# Changes to a minibinder against a Lon proteolytic domain

The target was a Lon proteolytic domain-containing protein from Turicibacter sanguinis.

Target sequence: MPKDGPSAGVAIASALTSALTGRKTRREIGMTGEITLRGRVLEIGSVKEKVIAAHQAGLKEIILPKDNKKNLVKVPNKIKKAFKFHFTDSLEEVLKIVLK

Starting binder sequence: SNLTLEGVINFINDAADIAEEYIKDKKKQRKVRRSLANLKNKEAKKAKDIDALLAVLMKALEILDEAGLMDYDEDDQ

The two are predicted to dock like this:
């Protein structure tokens, strides 16, 4: 069952890595996902609402857990065409996208 | 190490933004954001060396952990 709790793990880990390495983040990319202690990115809830909110915030790129690709079917096509989607299942993949 | 005062300040600001986005209880959200602001203004700006910067970073992480924002799943199959 997808979790509908906090999806901050990826965001925190990315901000921490940025601070420790001095590498800046690409602020134009939205990030979602919960992570495990082994660095796996887990499926989240409320994908449609999160994508719509990111669109309303003016974002053009969003990182989603790979297992949430199926949840995009309910997002209006006009909104889906406005985004570059990145589907990830590990923190390493997220960091390669968001750290300059 | 590349950890700088600017990096620690940026992390604390990011942590406050994360708290604002992910904490639904407004009372809890305000308490977390205030703790982060106090850490920034009372400790981070006084940090003089890398050990002090690391200590501030760890305190910021503790604030996020106590708020429940760092609960990691062990949902391995």
């Amino acid at each position: 069952m997808p979790k509908d709790g906090p999806s901050a793990g990826v965001a925190i880990a990315s901000a921490l890595t940025s601070a420790l390495t001095g590498r800046k983040t690409r602020r134009e990319i939205g990030m979602t996902g919960e992570i495990t202690l082994r660095g796996r990115v887990l499926e989240i809830g409320s994908v449609k609402e999160k994508v719509i909110a990111a669109h309303q915030a003016g974002l053009k790129e969003i990182i989603l857990p790979k297992d949430n690709k199926k949840n995009l079917v309910k997002v209006p096509n006009k909104i889906k065409k406005a985004f570059k989607f990145h589907f990830t299942d590990s923190l390493e993949e997220v960091l390669k996208i968001v750290l300059k | 190490s590349n950890l700088t005062l600017e990096g620690v300040i940026n992390f604390i600001n990011d942590a406050a933004d994360i708290a604002e986005e992910y904490i639904k209880d407004k009372k809890k959200q305000r308490k977390v954001r205030r703790s982060l602001a106090n850490l920034k203004n009372k400790e981070a700006k006084k940090a003089k060396d890398i050990d002090a910067l690391l200590a501030v970073l760890m305190k910021a992480l503790e604030i996020l952990d106590e708020a429940g924002l760092m609960d990691y799943d062990e949902d391995d199959q």

All structures and effects on binding described here were computed, so they are plausible estimates rather than measurements.

## Round 1: p.Asn10Ala and p.Ile18Leu

These changes to the binder's first helix were predicted to weaken binding, and the starting design remained the template. Position 10 made no stable contact either way, and Leu18 rested against target Ala11 and Ile12, as isoleucine had. Binder Asn2 lost its packing against target Thr21, but the contacts offered no clear explanation.

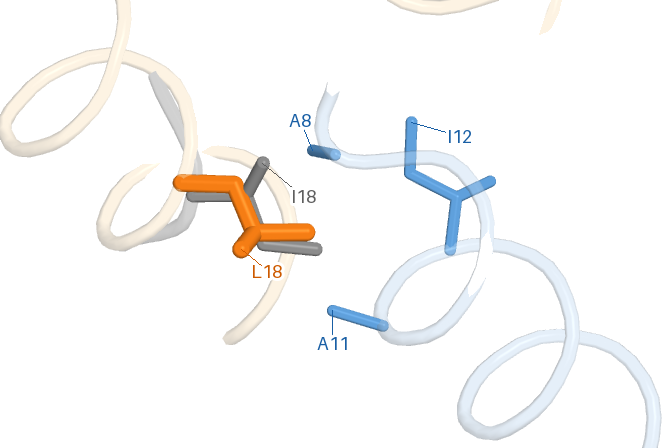
p.Ile18Leu beside target Ala8, Ala11 and Ile12, with the old side chain gray, the new one orange and target residues blue. Throughout, dashed lines are the polar contacts of just the one model drawn; the text goes by what most predictions agree on, which may be fewer bonds.

## Round 2: p.Asn10Glu and p.Ser35Ala

Predicted binding hardly moved, so neither change was kept. Binder Glu10 formed a new salt bridge with target Lys24, while position 35, in the second helix, stayed out of steady contact. Exposed charge pairs often gain little over interacting with water, which may have applied here.

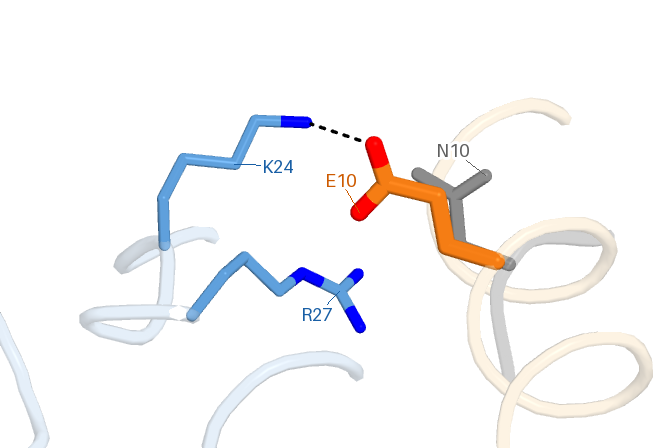
p.Asn10Glu with target Lys24 and Arg27.

## Round 3: p.Leu61Phe and p.Glu74Asp

The pair was predicted to weaken binding and was dropped. In the binder's third helix, Phe61 met target Leu16 as leucine had, and in its C-terminal tail, Asp74 retained the contact with target Leu37. Binder Met70 even gained packing against target Ile12, leaving the decline unexplained.

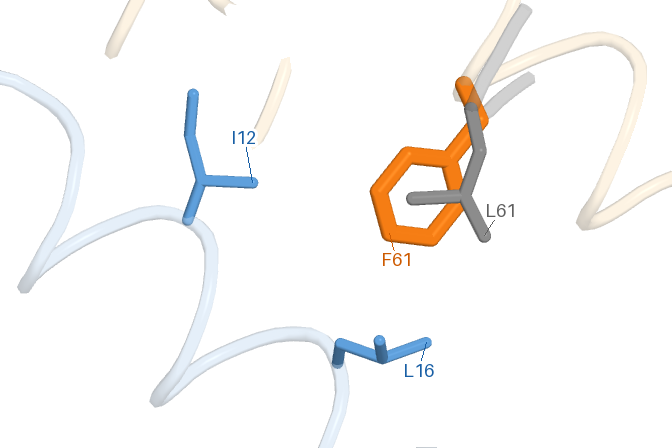
p.Leu61Phe with target Ile12 and Leu16.

## Round 4: p.Tyr22Phe and p.Tyr72Trp

Replacing these two tyrosines was predicted to strengthen binding, and the variant became the template. In the binder's first helix, Phe22 stayed against target Ser7 and Ala8, but lost tyrosine's contact with Pro6 and its hydrogen bond to the Ser7 backbone. In the tail, Trp72 kept target Ile35 and Leu37, left Thr36, and reached Gly9 and Ile12. Binder Asp73 lost its contact with target Leu42. Both new side chains were more hydrophobic, which plausibly suited these largely nonpolar surfaces, although neither was tested alone.

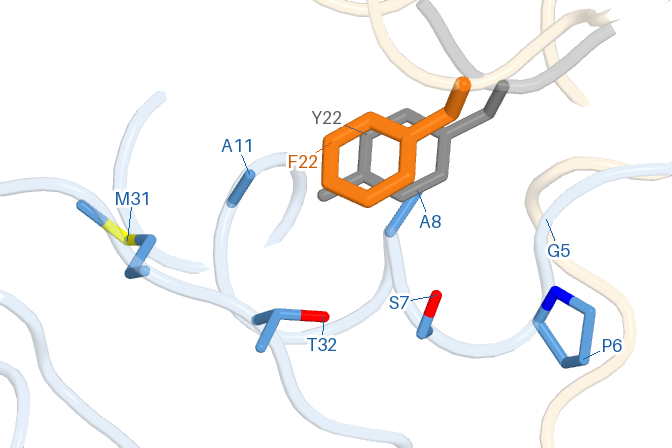
p.Tyr22Phe among target residues including Pro6, Ser7, Ala8 and Thr32.

## Round 5: p.Leu3Gly and p.Lys28Arg

Together, these were predicted to weaken binding sharply, and the template stood. Glycine removed the binder's N-terminal contact with target Ala19, and neighbouring Asn2 lost its hydrogen bonds to the backbone of target Leu20 and Thr21. New salt bridges, from the previously unengaged binder position 28 to target Asp4 and from binder Glu74 to target Arg38, did not compensate. Leu3 may have held the N-terminus in place.

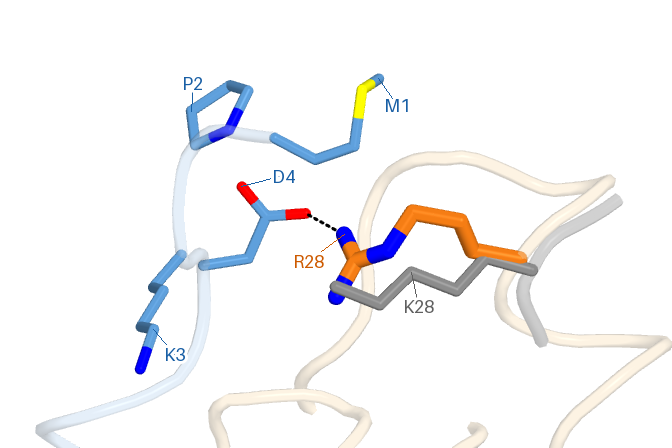
p.Lys28Arg near target Met1, Pro2, Lys3 and Asp4.

## Round 6: p.Ala44Val and p.Asp73Gly

This combination was predicted to strengthen binding and became the new template. Binder Asp73 had sat near the similarly charged target Glu34, with a backbone hydrogen bond to target Leu37. Gly73 instead used its backbone to bond with Glu34 and the backbone of Ile35, both in a target strand. Binder Asp75 gained a hydrogen bond to the target's Arg38 backbone, while binder Trp72, Glu74 and Asp75 lost packing against target Ile12, Leu37 and Arg40, respectively.

Relieving repulsion and letting the tail settle along the strand was a likely explanation. Binder position 44 made no steady contact before or after, but an indirect contribution remained possible.

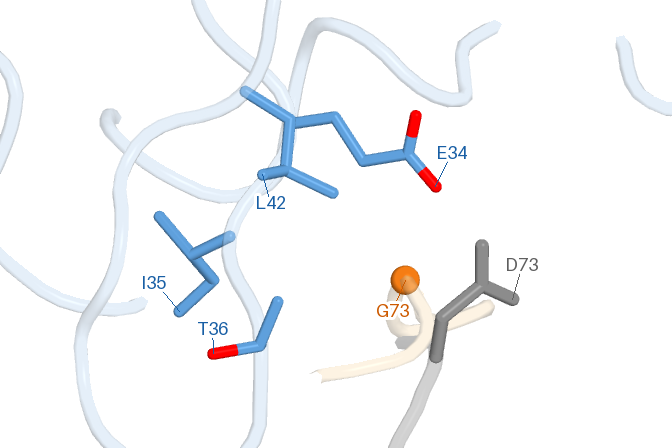
p.Asp73Gly beside target Glu34, Ile35, Thr36 and Leu42.

## Round 7: p.Leu57Trp and p.Gly68His

Binding was predicted to weaken severely, and both changes were discarded. Binder Leu57, in the third helix, had leaned on target Leu16, while loop residue Gly68 had only grazed target Asp4 and Gly5. The variant could not be placed reliably on the target. Either larger side chain might have crowded the interface.

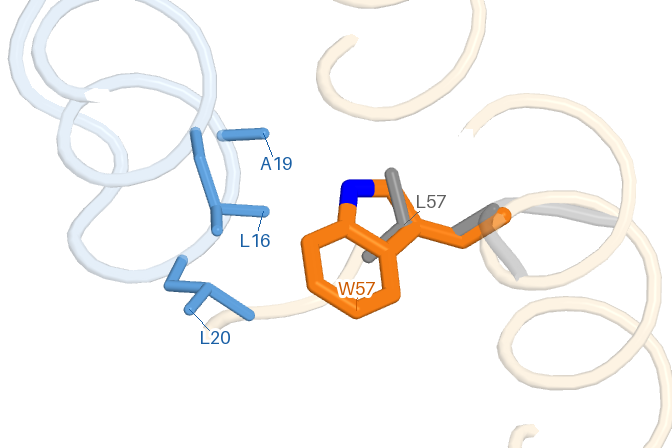
p.Leu57Trp, with the variant laid onto the template's pose, near target Leu16, Ala19 and Leu20.

## Round 8: p.Glu66Ala and p.Trp72Leu

These changes were predicted to strengthen binding, and both entered the template. Binder Leu72 contacted target Ile35 and Leu37, the same partners that tryptophan had retained, suggesting that a compact aliphatic side chain sufficed there. Position 66, in the binder's third helix, had no stable target contact in either form. The contacts did not reveal which change produced the gain.

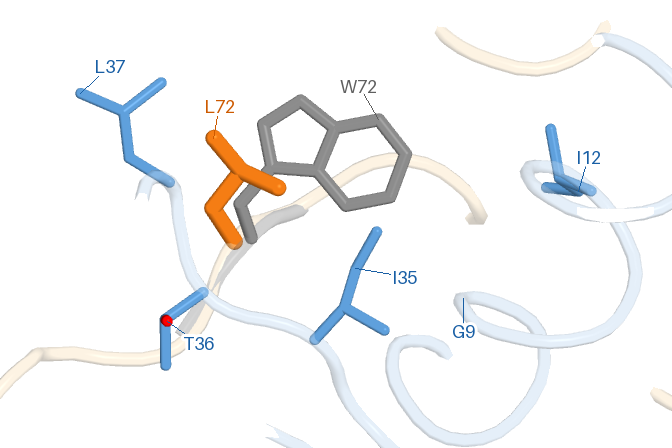
p.Trp72Leu with target Gly9, Ile12, Ile35, Thr36 and Leu37.

## Round 9: p.Met70Phe and p.Asp76Phe

Adding two phenylalanines to the binder's tail was predicted to weaken binding, so the template was retained. Phe70 packed against target Ile12, which methionine had only brushed. Phe76, however, gave up aspartate's salt bridge with target Arg40 and found no replacement, a loss that may have outweighed the added packing.

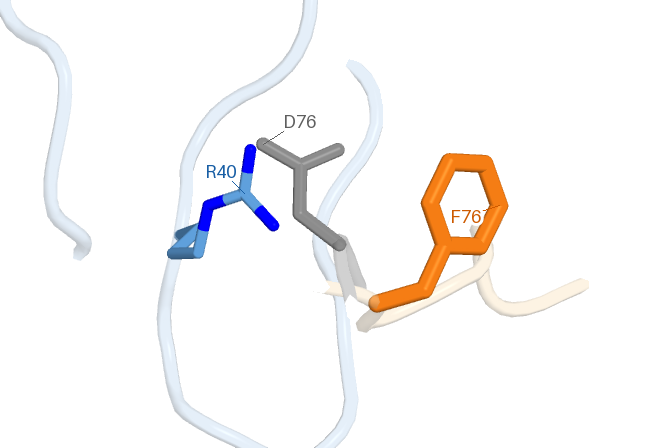
p.Asp76Phe with target Arg40.

## Round 10: p.Asp14Ile and p.Gly73Val

The pair was predicted to weaken binding greatly and was set aside. Binder Ile14 stayed against target Ala15 but lost the salt bridge to Arg27. Binder Val73 kept the backbone bond with target Ile35 and touched Leu42, but no longer bonded to Glu34. Binder Phe22 left target Thr32 and, along with binder Leu69, gained contact with target Pro6. Either lost polar interaction could have mattered, as could valine's restriction of the backbone.

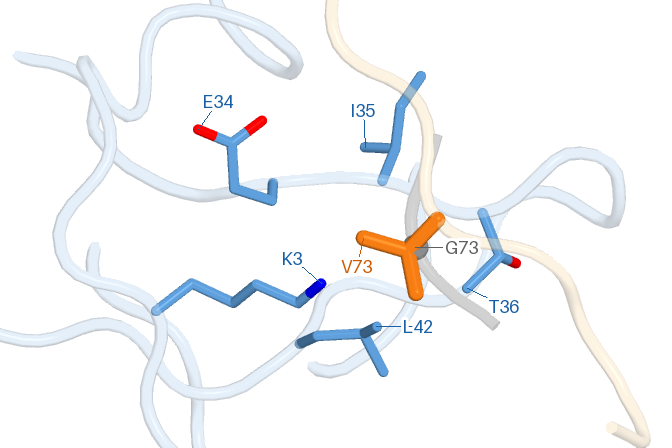
p.Gly73Val with target Lys3, Glu34, Ile35, Thr36 and Leu42.

## Round 11: p.Glu21Val and p.Leu72Asn

Predicted binding was much weaker with these changes, and neither was kept. Binder Asn72 still touched target Leu37 but lost Ile35, while Val21, in the first helix, gave up only a marginal contact with target Met31. A polar amide on a hydrophobic patch seemed the likelier cause.

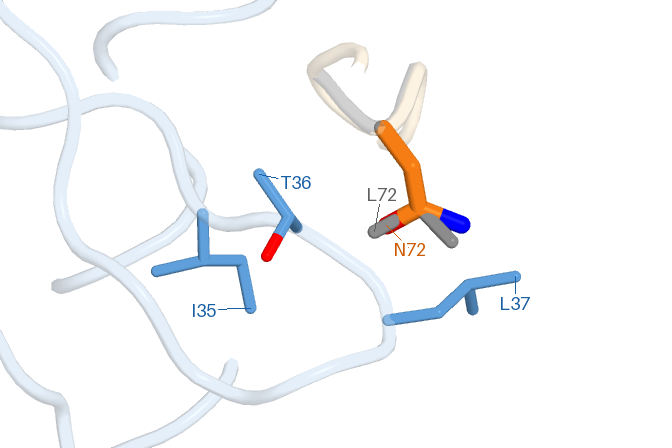
p.Leu72Asn with target Ile35, Thr36 and Leu37.

## Round 12: p.Glu6Asn and p.Phe11Trp

These first-helix changes were predicted to weaken binding drastically, and the template stayed. Binder Glu6 had paired with target Lys24, and binder Phe11 had lain against target Ala15 and Leu16. No dependable binding position emerged for the variant. Tryptophan may have been too bulky against the target helix, though the charge was removed at the same time.

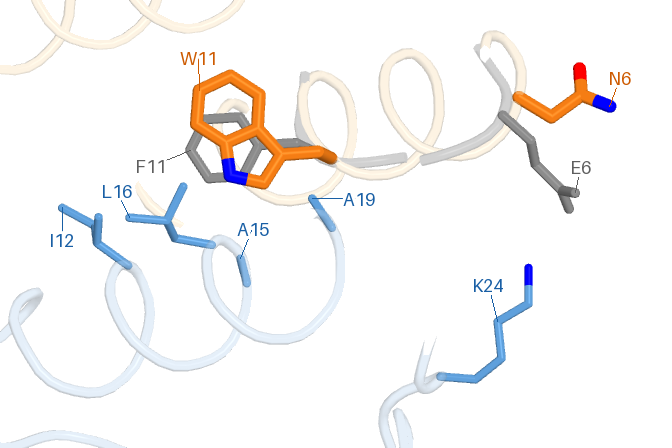
p.Phe11Trp and p.Glu6Asn, with the variant laid onto the template's pose, near target Ile12, Ala15, Leu16, Ala19 and Lys24.

## Round 13: p.Leu3Ile and p.Asp75Tyr

This variant was predicted to bind far more weakly and was not adopted. Binder Asp75 had packed against and hydrogen-bonded to target Thr36 and Arg38, whereas tyrosine made no steady contact. Binder Ile3 moved from target Ala19 to Leu20, and binder Asn2 lost its backbone bond to that leucine. New contacts from binder Phe11 to target Ala19 and from binder Asp76 to target Thr36 apparently could not offset disturbances at both ends of the chain.

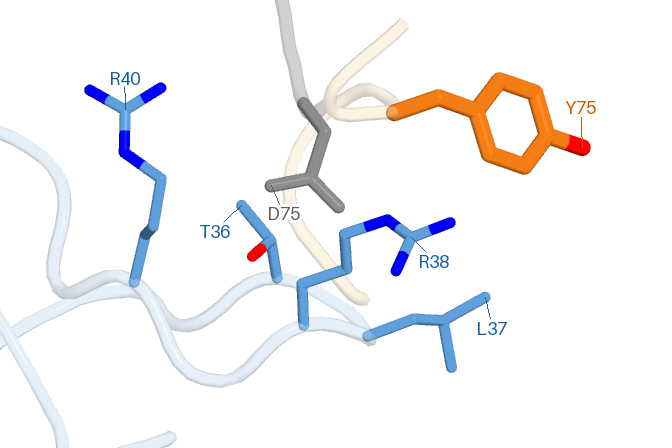
p.Asp75Tyr with target Thr36, Leu37, Arg38 and Arg40.

## Round 14: p.Glu6Leu and p.Asp17Gly

Removing these two acids from the first helix left predicted binding essentially unchanged, and the template was not replaced. Binder position 6 lost its salt bridge to target Lys24, and position 17 lost its bridge to target Arg27. Both bridges therefore looked dispensable, which pointed toward tryptophan as the larger problem in round 12.

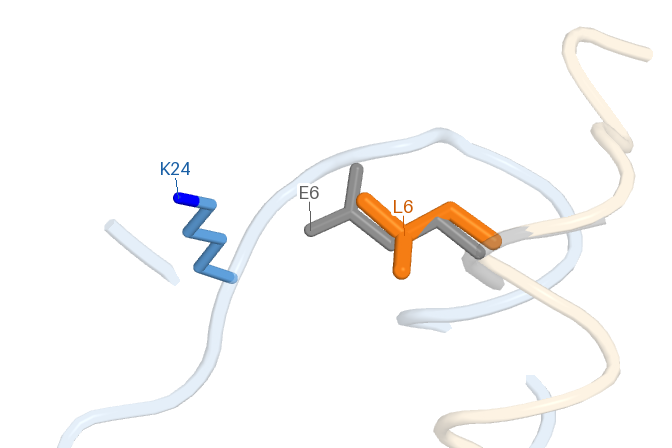
p.Glu6Leu with target Lys24.

## Round 15: p.Gly7Ile and p.Leu72Met

A steep weakening of binding was predicted, and the pair was dropped. Binder Gly7, in the first helix, had just reached target Ala19, and binder Leu72 had covered target Ile35 and Leu37. The variant's placement was too uncertain to assign contacts. Since methionine preserved hydrophobicity, crowding by Ile7 was the more plausible cause, though it was not isolated.

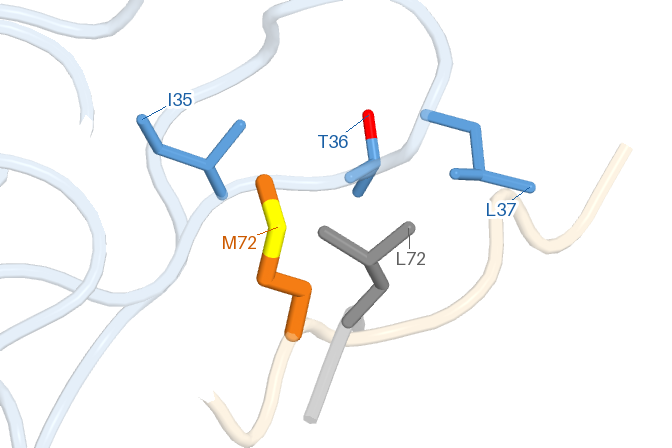
p.Leu72Met with target Ile35, Thr36 and Leu37.

## Round 16: p.Leu3Ile and p.Phe22Pro

These changes were predicted to weaken binding substantially and were not carried forward. Binder Pro22 lost phenylalanine's contacts with target Ser7, Ala8 and Thr32, and the binder shifted. Its Ile3 met target Ala15 and Ser18 instead of Ala19, its Asn2 lost both hydrogen bonds, and its Glu6 left target Lys24. Binder Val44 reached target Leu20, while binder Ile50 and Asp51 approached target Glu92, bringing two acids together. Proline may have distorted the first helix, but Ile3 had also accompanied a large decline in round 13.

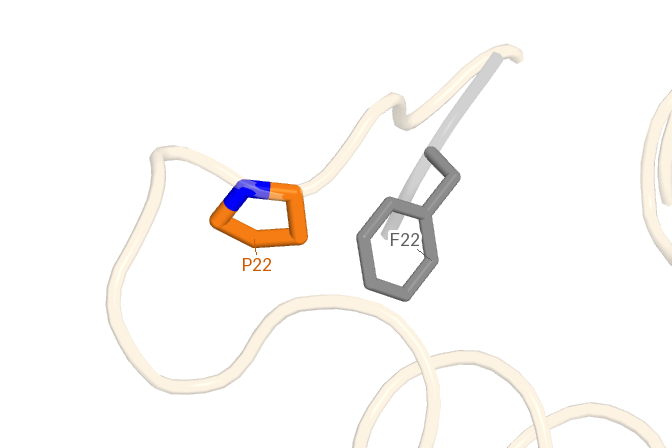
p.Phe22Pro, with the old binder laid onto the new pose and no target residue close enough to draw.

## Round 17: p.Ser1Asp and p.Leu72His

The pair was predicted to weaken binding markedly, leaving the template in place. Like asparagine, binder His72 kept target Leu37 but lost Ile35, again suggesting a poor fit for polar side chains. Binder Asp1 formed a backbone bond with target Leu20, which serine had scarcely touched, while binder Asn2 lost its bond to target Thr21. Binder Leu57 and Leu61 gained packing against target Leu20 and Leu16, respectively, without rescuing the variant.

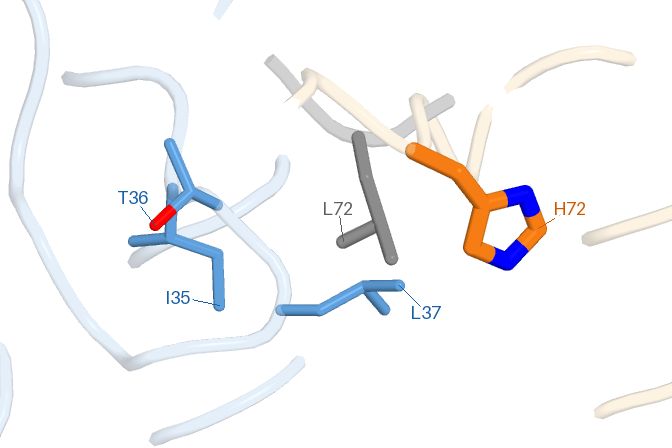
p.Leu72His with target Ile35, Thr36 and Leu37.

## The final design and what the target favors

The best design was the template from round 8, carrying p.Tyr22Phe, p.Ala44Val, p.Glu66Ala, p.Tyr72Leu and p.Asp73Gly. It was predicted to bind much more strongly than the starting design, with a confidently modelled interface.

Final binder sequence: SNLTLEGVINFINDAADIAEEFIKDKKKQRKVRRSLANLKNKEVKKAKDIDALLAVLMKALEILDAAGLMDLGEDDQ

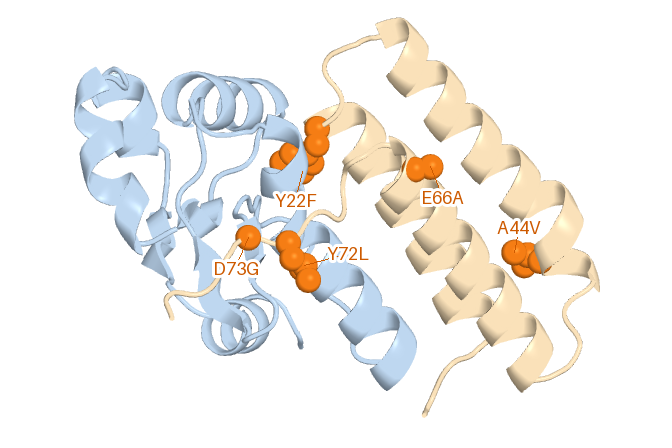
The final complex, with the target pale blue, the binder pale orange and side chains that differ from the start as orange spheres.

Because changes came in pairs, preferences at single positions remained inferences. The predictions favored moderately sized hydrophobic side chains along the target's helical surface: binder Phe11 and Leu57 on target Leu16, Ile18 and Leu64 on Ile12, and Phe22 and Leu69 around Ala8. At the N-terminus, they favored binder Leu3 on target Ala19, with Asn2 bonded to the backbone of target Leu20 and Thr21.

In the binder's tail, they favored hydrophobic Leu72 on target Ile35 and Leu37, flexible, uncharged Gly73 beside target Glu34, and aspartates at 75 and 76 facing target Thr36, Arg38 and Arg40. Binder Asp14, paired with target Arg27, seemed worth keeping, whereas salt bridges from binder positions 6, 10 and 17 appeared optional.

The predictions argued against added bulk at binder positions 7, 11, 57 and 68, replacing Leu3, proline at 22, asparagine or histidine at 72, an acid or valine at 73, and aromatic rings in place of Asp75 and Asp76.